# Designing a nanobody against Csm2

The site on Csm2, a CRISPR system Cms protein from Cruoricaptor ignavus, posed a problem of mixed chemistry. Its mostly helical surface placed aromatic and aliphatic side chains among lysines and acidic residues. Covering nonpolar groups is generally favorable, but taking water away from a charge has a cost, and a binder had to balance the two.

Target sequence: MPTMTEMANDVKTKYFSQTFDNLLKLGDSEKAKDMDIDKTFKDIEGFIEYTYATNNPNRKQESITTHQLRNVFSKIVGVKEVSELKMIRPNLAYISARQSNKKAKEFMSFVDLLIQNVNSKEQLESFKKTMEAFVAYHKFHK

Starting nanobody: QVQLVESGGGLVQAEGSLRLSCLVSGDGFNSFLMGWYRQAPGKQREFVARIAVLDRKTYADSVRGRFTISKDNSKKTLYLQMGSLQPEDTAVYYCRLVGFLDYWGQGTQVTVSS

Computed backbone of the complex, before any changes:
């Protein structure tokens, strides 16, 4: 069984190899001036498409659901300080360990990697925008 | 709580123009996505245009080049500028905000006569 770190790095490499840092700049218009905005949004869309897709149409329960996605976000939406965000990492790891769904584990592992890289209030606001993007694009594929 | 109030609909002749407005109350104006959808009688609601953070705009193929989405942060208002209107653009137009929460307006009727 891959570790959370291995799953998170696999997602980063497969879906965000050139755009990972941009996921922490979405709420900062000055830092976003240098990014390829279209590439970044297309990479988000591709990752979210992966999370809800299944290779076997008879096995749709193998994808992350809107309910699972919203449960993760309910813990994040009210966070106002970087220290508060870091404090949810143990709970996120616990939730991930209880998932039987590989895509849910990968998603939560990748969210943990993003949290590890949040070190400023500007990055916290961008992280929240990225989480909103995940929710928004998941709704469009349903 | 977020509320969306559309305005600017009405009756217009083919090839005419119309600007729809969506006034957003509460914290919803900075949602990740804001957009317009429409529903013609007997049809399913369909995507028209959306604007994401950093002003990334996307249009349905049927309106590309004719419609322009924009926003005014100071007025907390989303706009849809509709040009070269055709009778097939006749529909109820809905404002939508998508982020952590998903809100729909009540709609405004646009009728394009030939």
């Amino acid at each position: 069984m891959p570790t959370m770190t291995e799953m998170a790095n696999d997602v980063k490499t497969k879906y965000f190899s050139q755009t990972f840092d941009n996921l922490l700049k979405l709420g900062d218009s000055e830092k976003a001036k240098d990014m390829d905005i279209d590439k970044t949004f297309k990479d988000i869309e591709g990752f979210i498409e992966y999370t809800y897709a299944t290779n076997n149409p008879n096995r749709k329960q193998e994808s992350i659901t809107t309910h699972q996605l919203r449960n993760v976000f309910s813990k994040i939406v009210g966070v106002k300080e970087v220290s508060e965000l870091k404090m949810i990492r143990p709970n996120l790891a616990y939730i991930s360990a209880r998932q039987s769904n590989k895509k849910a584990k990968e998603f939560m592992s990748f969210v943990d990697l993003l949290i590890q890289n949040v070190n400023s209030k500007e990055q916290l606001e961008s992280f929240k925008k990225t989480m909103e993007a995940f929710v928004a694009y998941h709704k469009f594929h349903k | 709580q977020v509320q969306l109030v559309e305005s600017g609909g009405g009756l217009v002749q083919a090839e005419g123009s119309l600007r729809l407005s969506c006034l957003v109350s509460g914290d919803g104006f900075n949602s990740f996505l804001m957009g317009w959808y429409r529903q013609a009688p007997g049809k399913q609601r369909e995507f028209v245009a959306r604007i994401a953070v950093l002003d990334r705009k996307t249009y349905a193929d049927s309106v590309r080049g004719r419609f322009t989405i924009s926003k005014d942060n100071s007025k907390k208002t989303l706009y849809l500028q509709m040009g070269s209107l055709q009778p097939e653009d006749t529909a109820v137009y809905y404002c939508r905000l998508v982020g952590f929460l998903d809100y729909w307006g009540q709609g405004t009727q646009v009728t394009v006569s030939s």

All structures and outcomes here were computed, and none was tested by experiment. Numbering is sequential along each chain and follows no antibody scheme. Each candidate was made from the template, meaning the best design up to that point, and compared with it.

Candidate 1. R56Y replaced a CDR2 arginine that lay against the target's Ile37 and Phe41 and formed salt bridges with its Asp38 and Glu45. The prediction for this variant was better binding, and it became the template. Tyr56 rested on target Ile37, Asp38 and Phe41, while the binder's Arg50 took over the bridge to Glu45. The ring probably suited this partly nonpolar patch, with another arginine available to balance the acid.

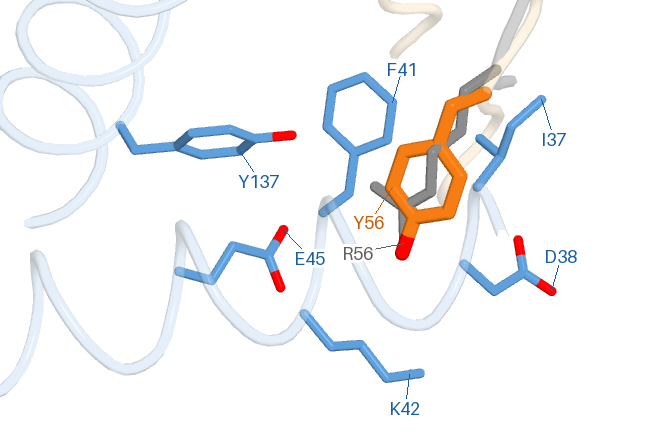
R56Y beside target Ile37, Asp38, Phe41 and Glu45, with the old side chain gray, the new one orange and target residues blue. Here and below, any dashes link polar atoms that lie close in one sampled model; the text follows the consensus of the predictions, so the two can differ.

Candidate 2. V98I and F100W changed CDR3, where Val98 touched target Ala136 and Lys139, and Phe100 met target Phe73, Val77, Met131, Glu132 and Val135. Applied together, they yielded a tighter predicted binder and were carried forward. Ile98 also reached target Phe140, and Trp100 added a backbone hydrogen bond with Glu132 to an existing one with Lys139. Either larger side chain may have filled the surface better.

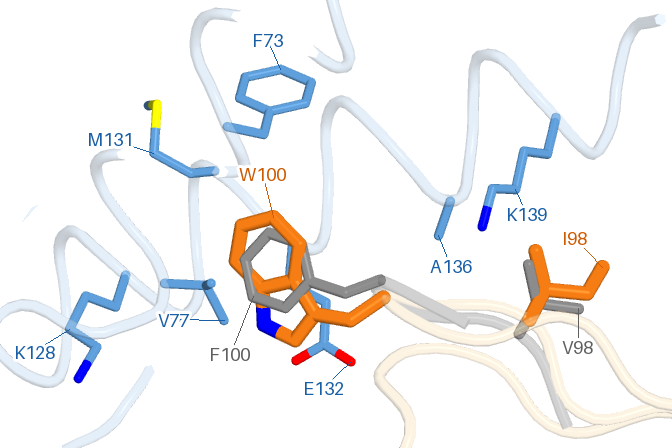
V98I and F100W with target Phe73, Val77, Met131, Glu132, Ala136 and Lys139.

Candidate 3. S31D altered a CDR1 serine that grazed target Glu132, and G99L a CDR3 glycine with a backbone hydrogen bond to target Lys139. Carrying both, the modelled complex appeared far less stable than the template. No reliable binding arrangement emerged. Repulsion between acids or crowding at position 99 could have been responsible.

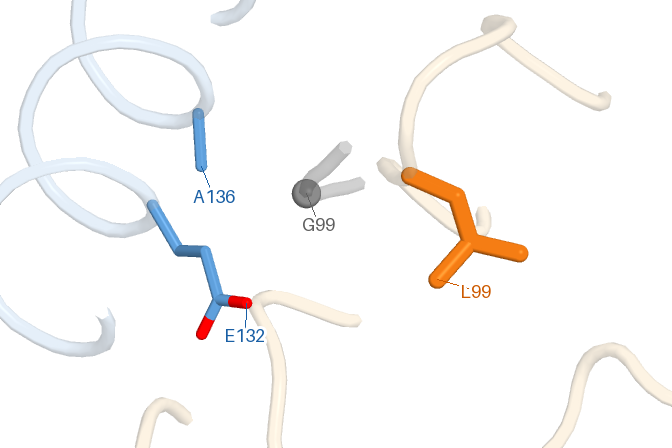
G99L near target Glu132 and Ala136.

Candidate 4. F32W and W100L changed two broad contacts. Phe32 in CDR1 sat among target Phe41, Lys129, Glu132, Ala133, Ala136 and Tyr137, while Trp100 covered the patch around target Phe73 and Met131. Once both were in place, the nanobody was predicted to bind much more loosely. Its position became uncertain; one site may have been overfilled or the other underfilled.

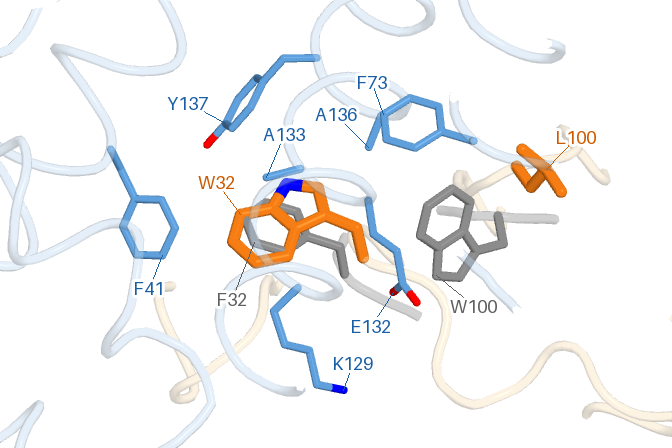
F32W and W100L with target Phe41, Phe73, Glu132, Ala136 and Tyr137.

Candidate 5. I98L reshaped the side chain touching target Ala136, Lys139 and Phe140, and G99F put a ring on the glycine bonded to Lys139. The computed result was much weaker binding. The nanobody could not be placed with confidence. A lack of room at position 99 seemed plausible, though the leucine could have contributed.

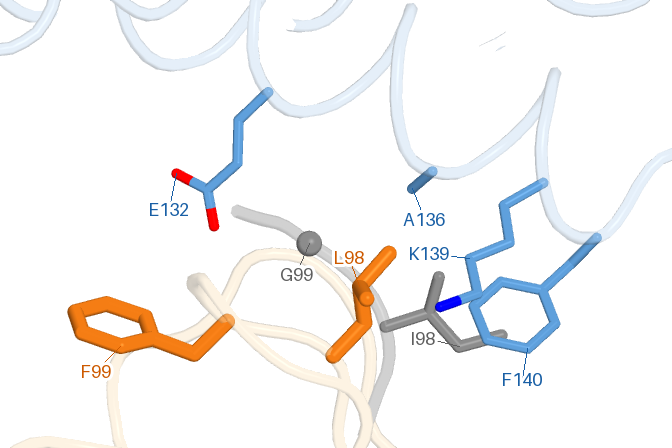
I98L and G99F near target Glu132, Ala136, Lys139 and Phe140.

Candidate 6. V53L and L54Y altered CDR2, where Val53 touched target Phe41 and Lys129, and Leu54 touched target Leu26, Ala32 and Ile37. This variant was expected to bind better and became the template. Leu53 kept only Lys129, whereas Tyr54 retained its neighbors, added target Ser29 and hydrogen-bonded to the backbone of Leu26. That bond offered a likely explanation, although neither mutation was tried alone.

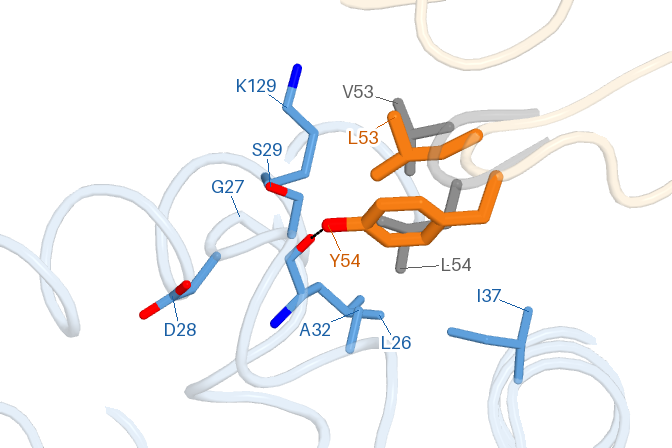
V53L and L54Y with target Leu26, Ser29, Ala32, Ile37 and Lys129.

Candidate 7. F32R put a charge in place of the ring lying on target Phe41, Glu132, Ala133, Ala136 and Tyr137. Applied to the template, it yielded a far looser predicted binder. Arg32 made a salt bridge with Glu132 but lost the ring's packing, and the binder's Trp100 slipped off target Val77, Met131 and Glu132. One ion pair apparently could not replace a well-seated aromatic group.

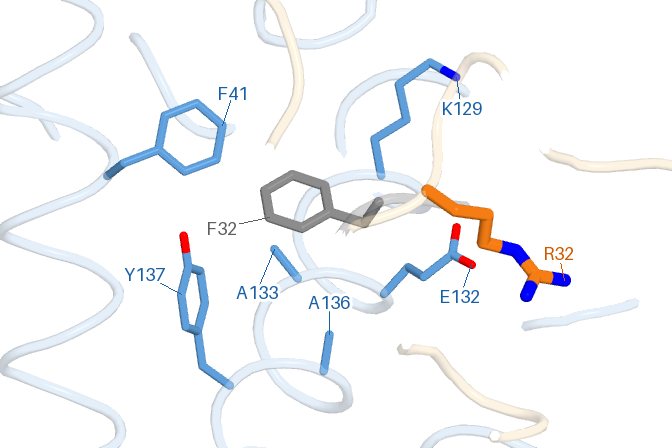
F32R among target Phe41, Glu132, Ala133, Ala136 and Tyr137.

Candidate 8. L53K changed a leucine resting on target Lys129, and W100F shrank the ring spanning target Phe73, Val77, Met131, Glu132 and Val135. With this pair, the computed complex appeared much less stable. Lys53 stayed against Lys129, while Phe100 kept only Phe73 from that patch, alongside backbone hydrogen bonds to target Arg70 and Lys139. Adjacent positive charges and reduced coverage were both plausible costs.

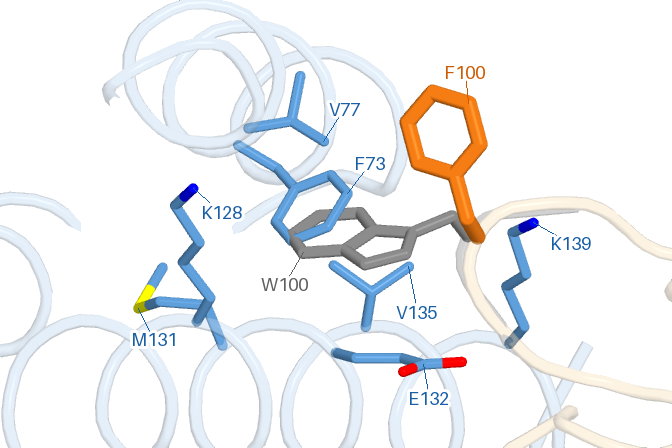
W100F with target Phe73, Val77, Met131, Glu132 and Val135.

Candidate 9. L33H replaced a CDR1 leucine on target Ala136 and Tyr137, and G99N replaced the glycine bonded to target Lys139. Once these were introduced, predicted binding was far looser. His33 met target Ala133, Ala136 and Phe140, Asn99 made only glancing contact, and the binder's Phe32 lost target Phe41 and Glu132. Either polar substitution might have unseated that ring.

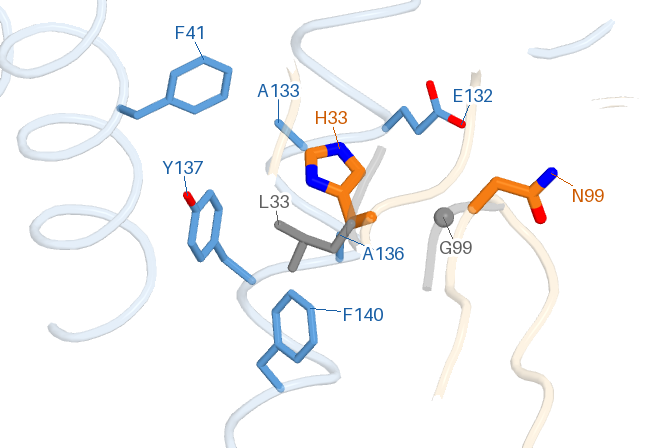
L33H and G99N near target Phe41, Glu132, Ala136, Tyr137 and Phe140.

Candidate 10. N30M in CDR1 and R96Y in CDR3 changed peripheral residues: Asn30 brushed target Lys129 and Glu132, and Arg96 brushed target Lys139 and Phe140. The calculation gave weaker binding. Met30 found no lasting partner, and although Tyr96 settled on Phe140, the binder's Trp100 lost target Met131 and Val135. Several new polar contacts elsewhere seemingly did not repay that loss.

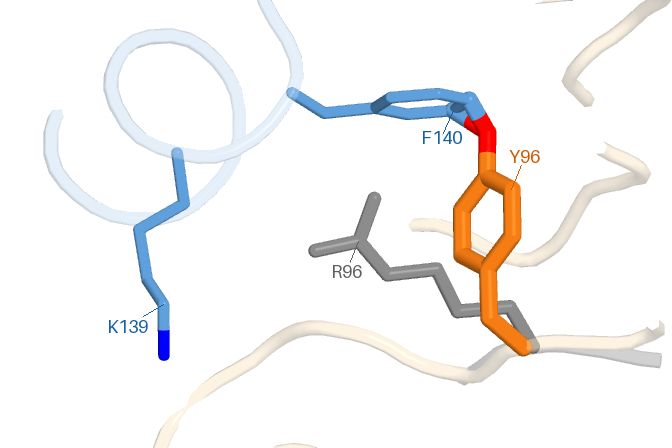
R96Y beside target Lys139 and Phe140.

Candidate 11. Y54N and Y56D exchanged two CDR2 rings for short polar groups. Tyr54 had contacted target Leu26, Ser29, Ala32 and Ile37, and Tyr56 had lain on target Asp38 and Phe41. The prediction here was far worse binding. No dependable structure resulted, but lost aromatic surface and an acid near Asp38 were reasonable suspects.

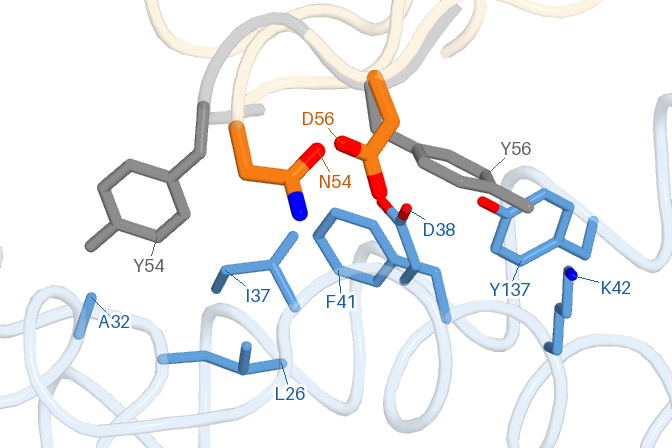
Y54N and Y56D laid onto the earlier design's pose, with target Leu26, Ala32, Ile37, Asp38 and Phe41.

Candidate 12. Y54L and W100F restored two starting residues, replacing the tyrosine bonded to target Leu26 and the tryptophan on the target's Phe73 patch. Together they yielded a much looser binder in the model. Leu54 touched only target Ala32 and Ile37, and Phe100 missed target Met131 and Val135. The longer reach of one or both larger residues probably mattered.

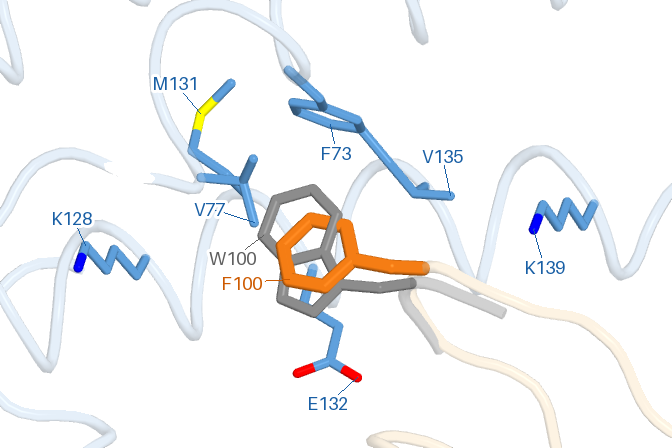
W100F beside target Phe73, Val77, Met131 and Val135.

Candidate 13. L33I altered the leucine on target Ala136 and Tyr137, and A52L enlarged a CDR2 alanine that scarcely reached target Phe41 and Tyr137. Carrying these mutations, the modelled complex appeared more stable, and this became the template. Ile33 added target Phe140, which the binder's Tyr37 released, and Leu52 settled against Phe41 and Tyr137. The pair likely filled space between the target's aromatic rings.

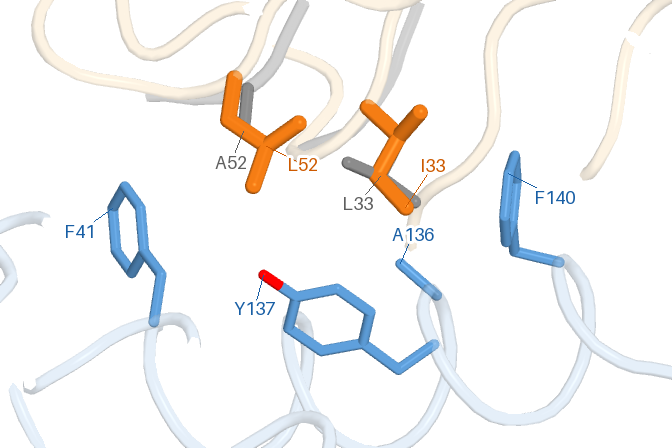
L33I and A52L with target Phe41, Ala136, Tyr137 and Phe140.

Candidate 14. N30S shortened the asparagine skimming target Lys129 and Glu132, and I98Y enlarged the residue on target Ala136, Lys139 and Phe140. Once both were made, the nanobody was expected to bind far more loosely. Ser30 had no persistent contact, Tyr98 kept only Ala136, and the binder's Phe32 lost target Ala136 and Tyr137. The tyrosine may have been too bulky for its place.

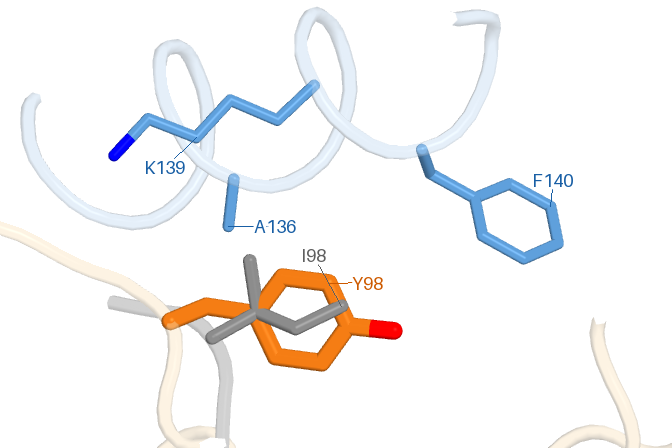
I98Y near target Ala136, Lys139 and Phe140.

Candidate 15. S31Y and L52Y introduced rings where Ser31 grazed target Glu132 and Leu52 lay on target Phe41 and Tyr137. Computed binding was much weaker. Both tyrosines kept those neighbors, but the binder's Arg50 lost its bridge to target Glu45, and its Ile33 and Phe47 lost target Tyr137 and Phe140, respectively. Extra bulk perhaps displaced the surrounding side chains.

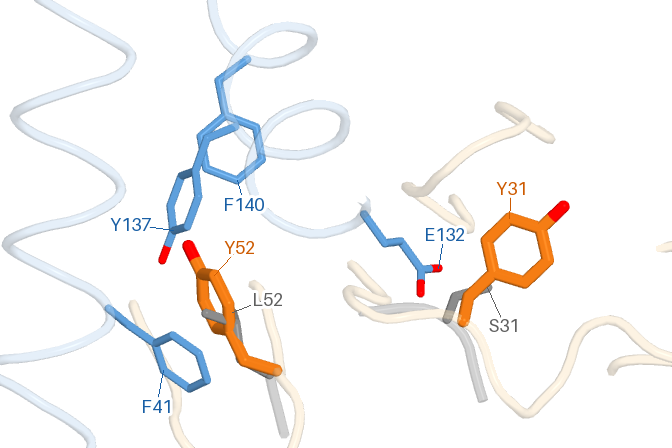
S31Y and L52Y with target Phe41, Glu132, Tyr137 and Phe140.

Candidate 16. L53K replaced a leucine that now touched target Phe41 and Lys129, and G99S added a small side chain to the glycine bonded to target Lys139. This variant was predicted to bind far worse. Lys53 lost Phe41, while Ser99 met target Glu132 and gave up the backbone bond. Every replacement of Gly99 had fared badly, suggesting a need for its small size or flexibility, but each came with a second mutation.

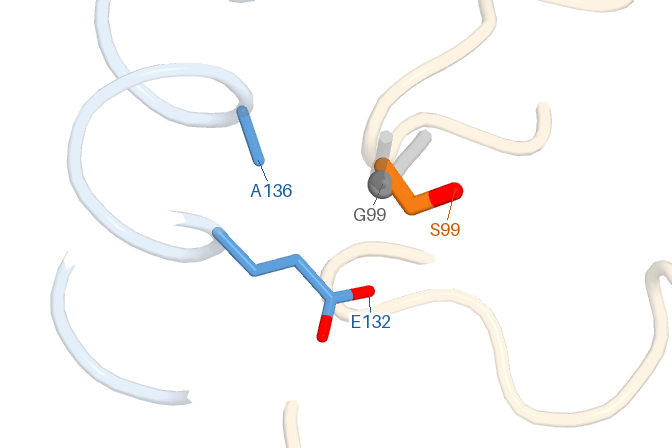
G99S near target Glu132 and Ala136.

Candidate 17. F32R and Y56K put positive charges in place of the ring on the target's Ala133 and Ala136 patch and the tyrosine on its Asp38 and Phe41. Applied jointly, they yielded a far looser predicted binder. Arg32 paired with target Glu132 and Lys56 with Asp38, but the packing at position 32 vanished, as did the bridge from binder Arg50 to target Glu45. Judging from candidate 7, F32R alone could have explained the result.

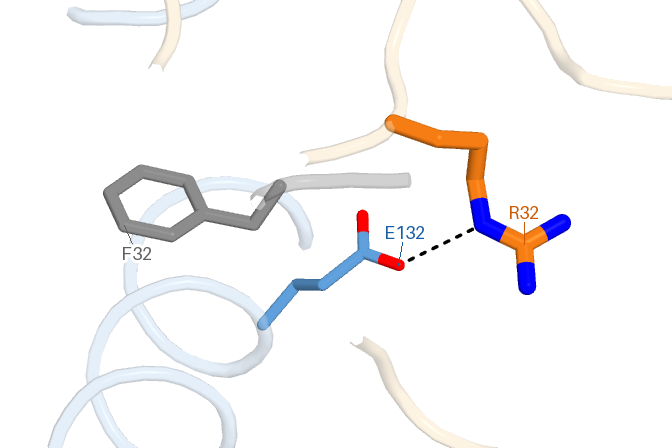
F32R beside target Glu132, with the old binder laid onto the new pose.

Candidate 18. D102V removed a CDR3 acid that lightly touched target Lys139. Carrying it, the modelled complex appeared about as stable as the template, which was retained. Val102 leaned against Lys139, perhaps trading a weak charge attraction for an equally modest nonpolar contact.

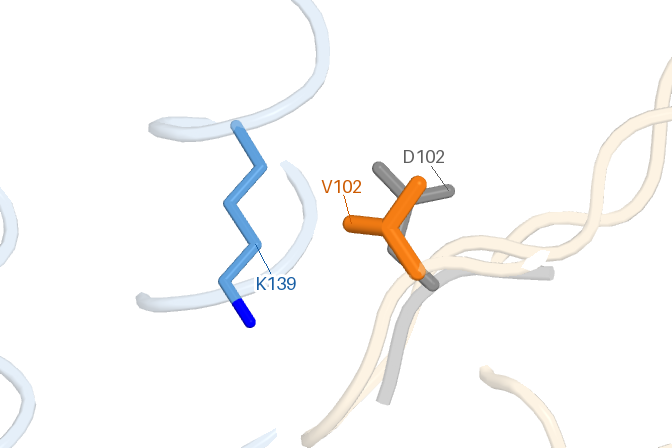
D102V beside target Lys139.

The best design was candidate 13, which carried L33I, A52L, V53L, L54Y, R56Y, V98I and F100W. It was predicted to bind far better than the starting nanobody, with a confidently modelled interface.

Final sequence: QVQLVESGGGLVQAEGSLRLSCLVSGDGFNSFIMGWYRQAPGKQREFVARILLYDYKTYADSVRGRFTISKDNSKKTLYLQMGSLQPEDTAVYYCRLIGWLDYWGQGTQVTVSS

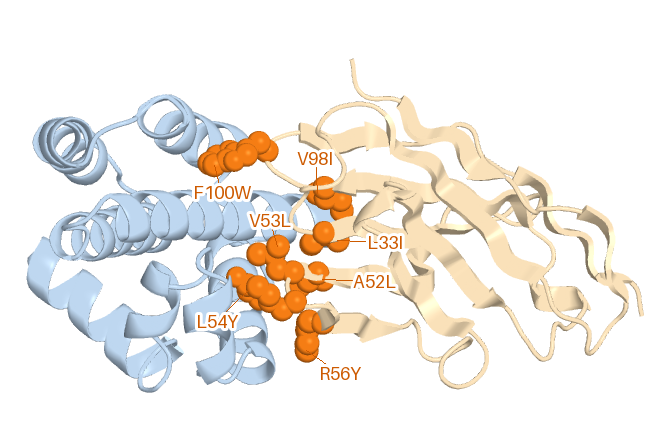
The final complex, with the target pale blue, the binder pale orange and side chains that differ from the start as orange spheres.

The predictions favored a binder built around aromatic contacts: Phe32 over target Ala133, Ala136 and the nearby rings, and Trp100 across target Phe73, Met131 and Val135. In CDR2 they favored Tyr54 and Tyr56, which combined packing with hydrogen bonds to target Leu26 and Asp38. Medium aliphatic side chains at binder positions 33, 52, 53 and 98 filled in around target Phe41, Tyr137 and Phe140, while the binder's Gly99 bonded to target Lys139 and its Arg50 paired with target Glu45.

They argued most directly against exchanging the binder's Phe32 for arginine. With less certainty, because the mutations came in pairs, they also disfavored replacing Gly99, smaller residues at 54 and 100, tyrosine at 52 or 98, and lysine at 53. On this surface, the models favored close nonpolar fit first, with polar bonds added where they left that fit intact.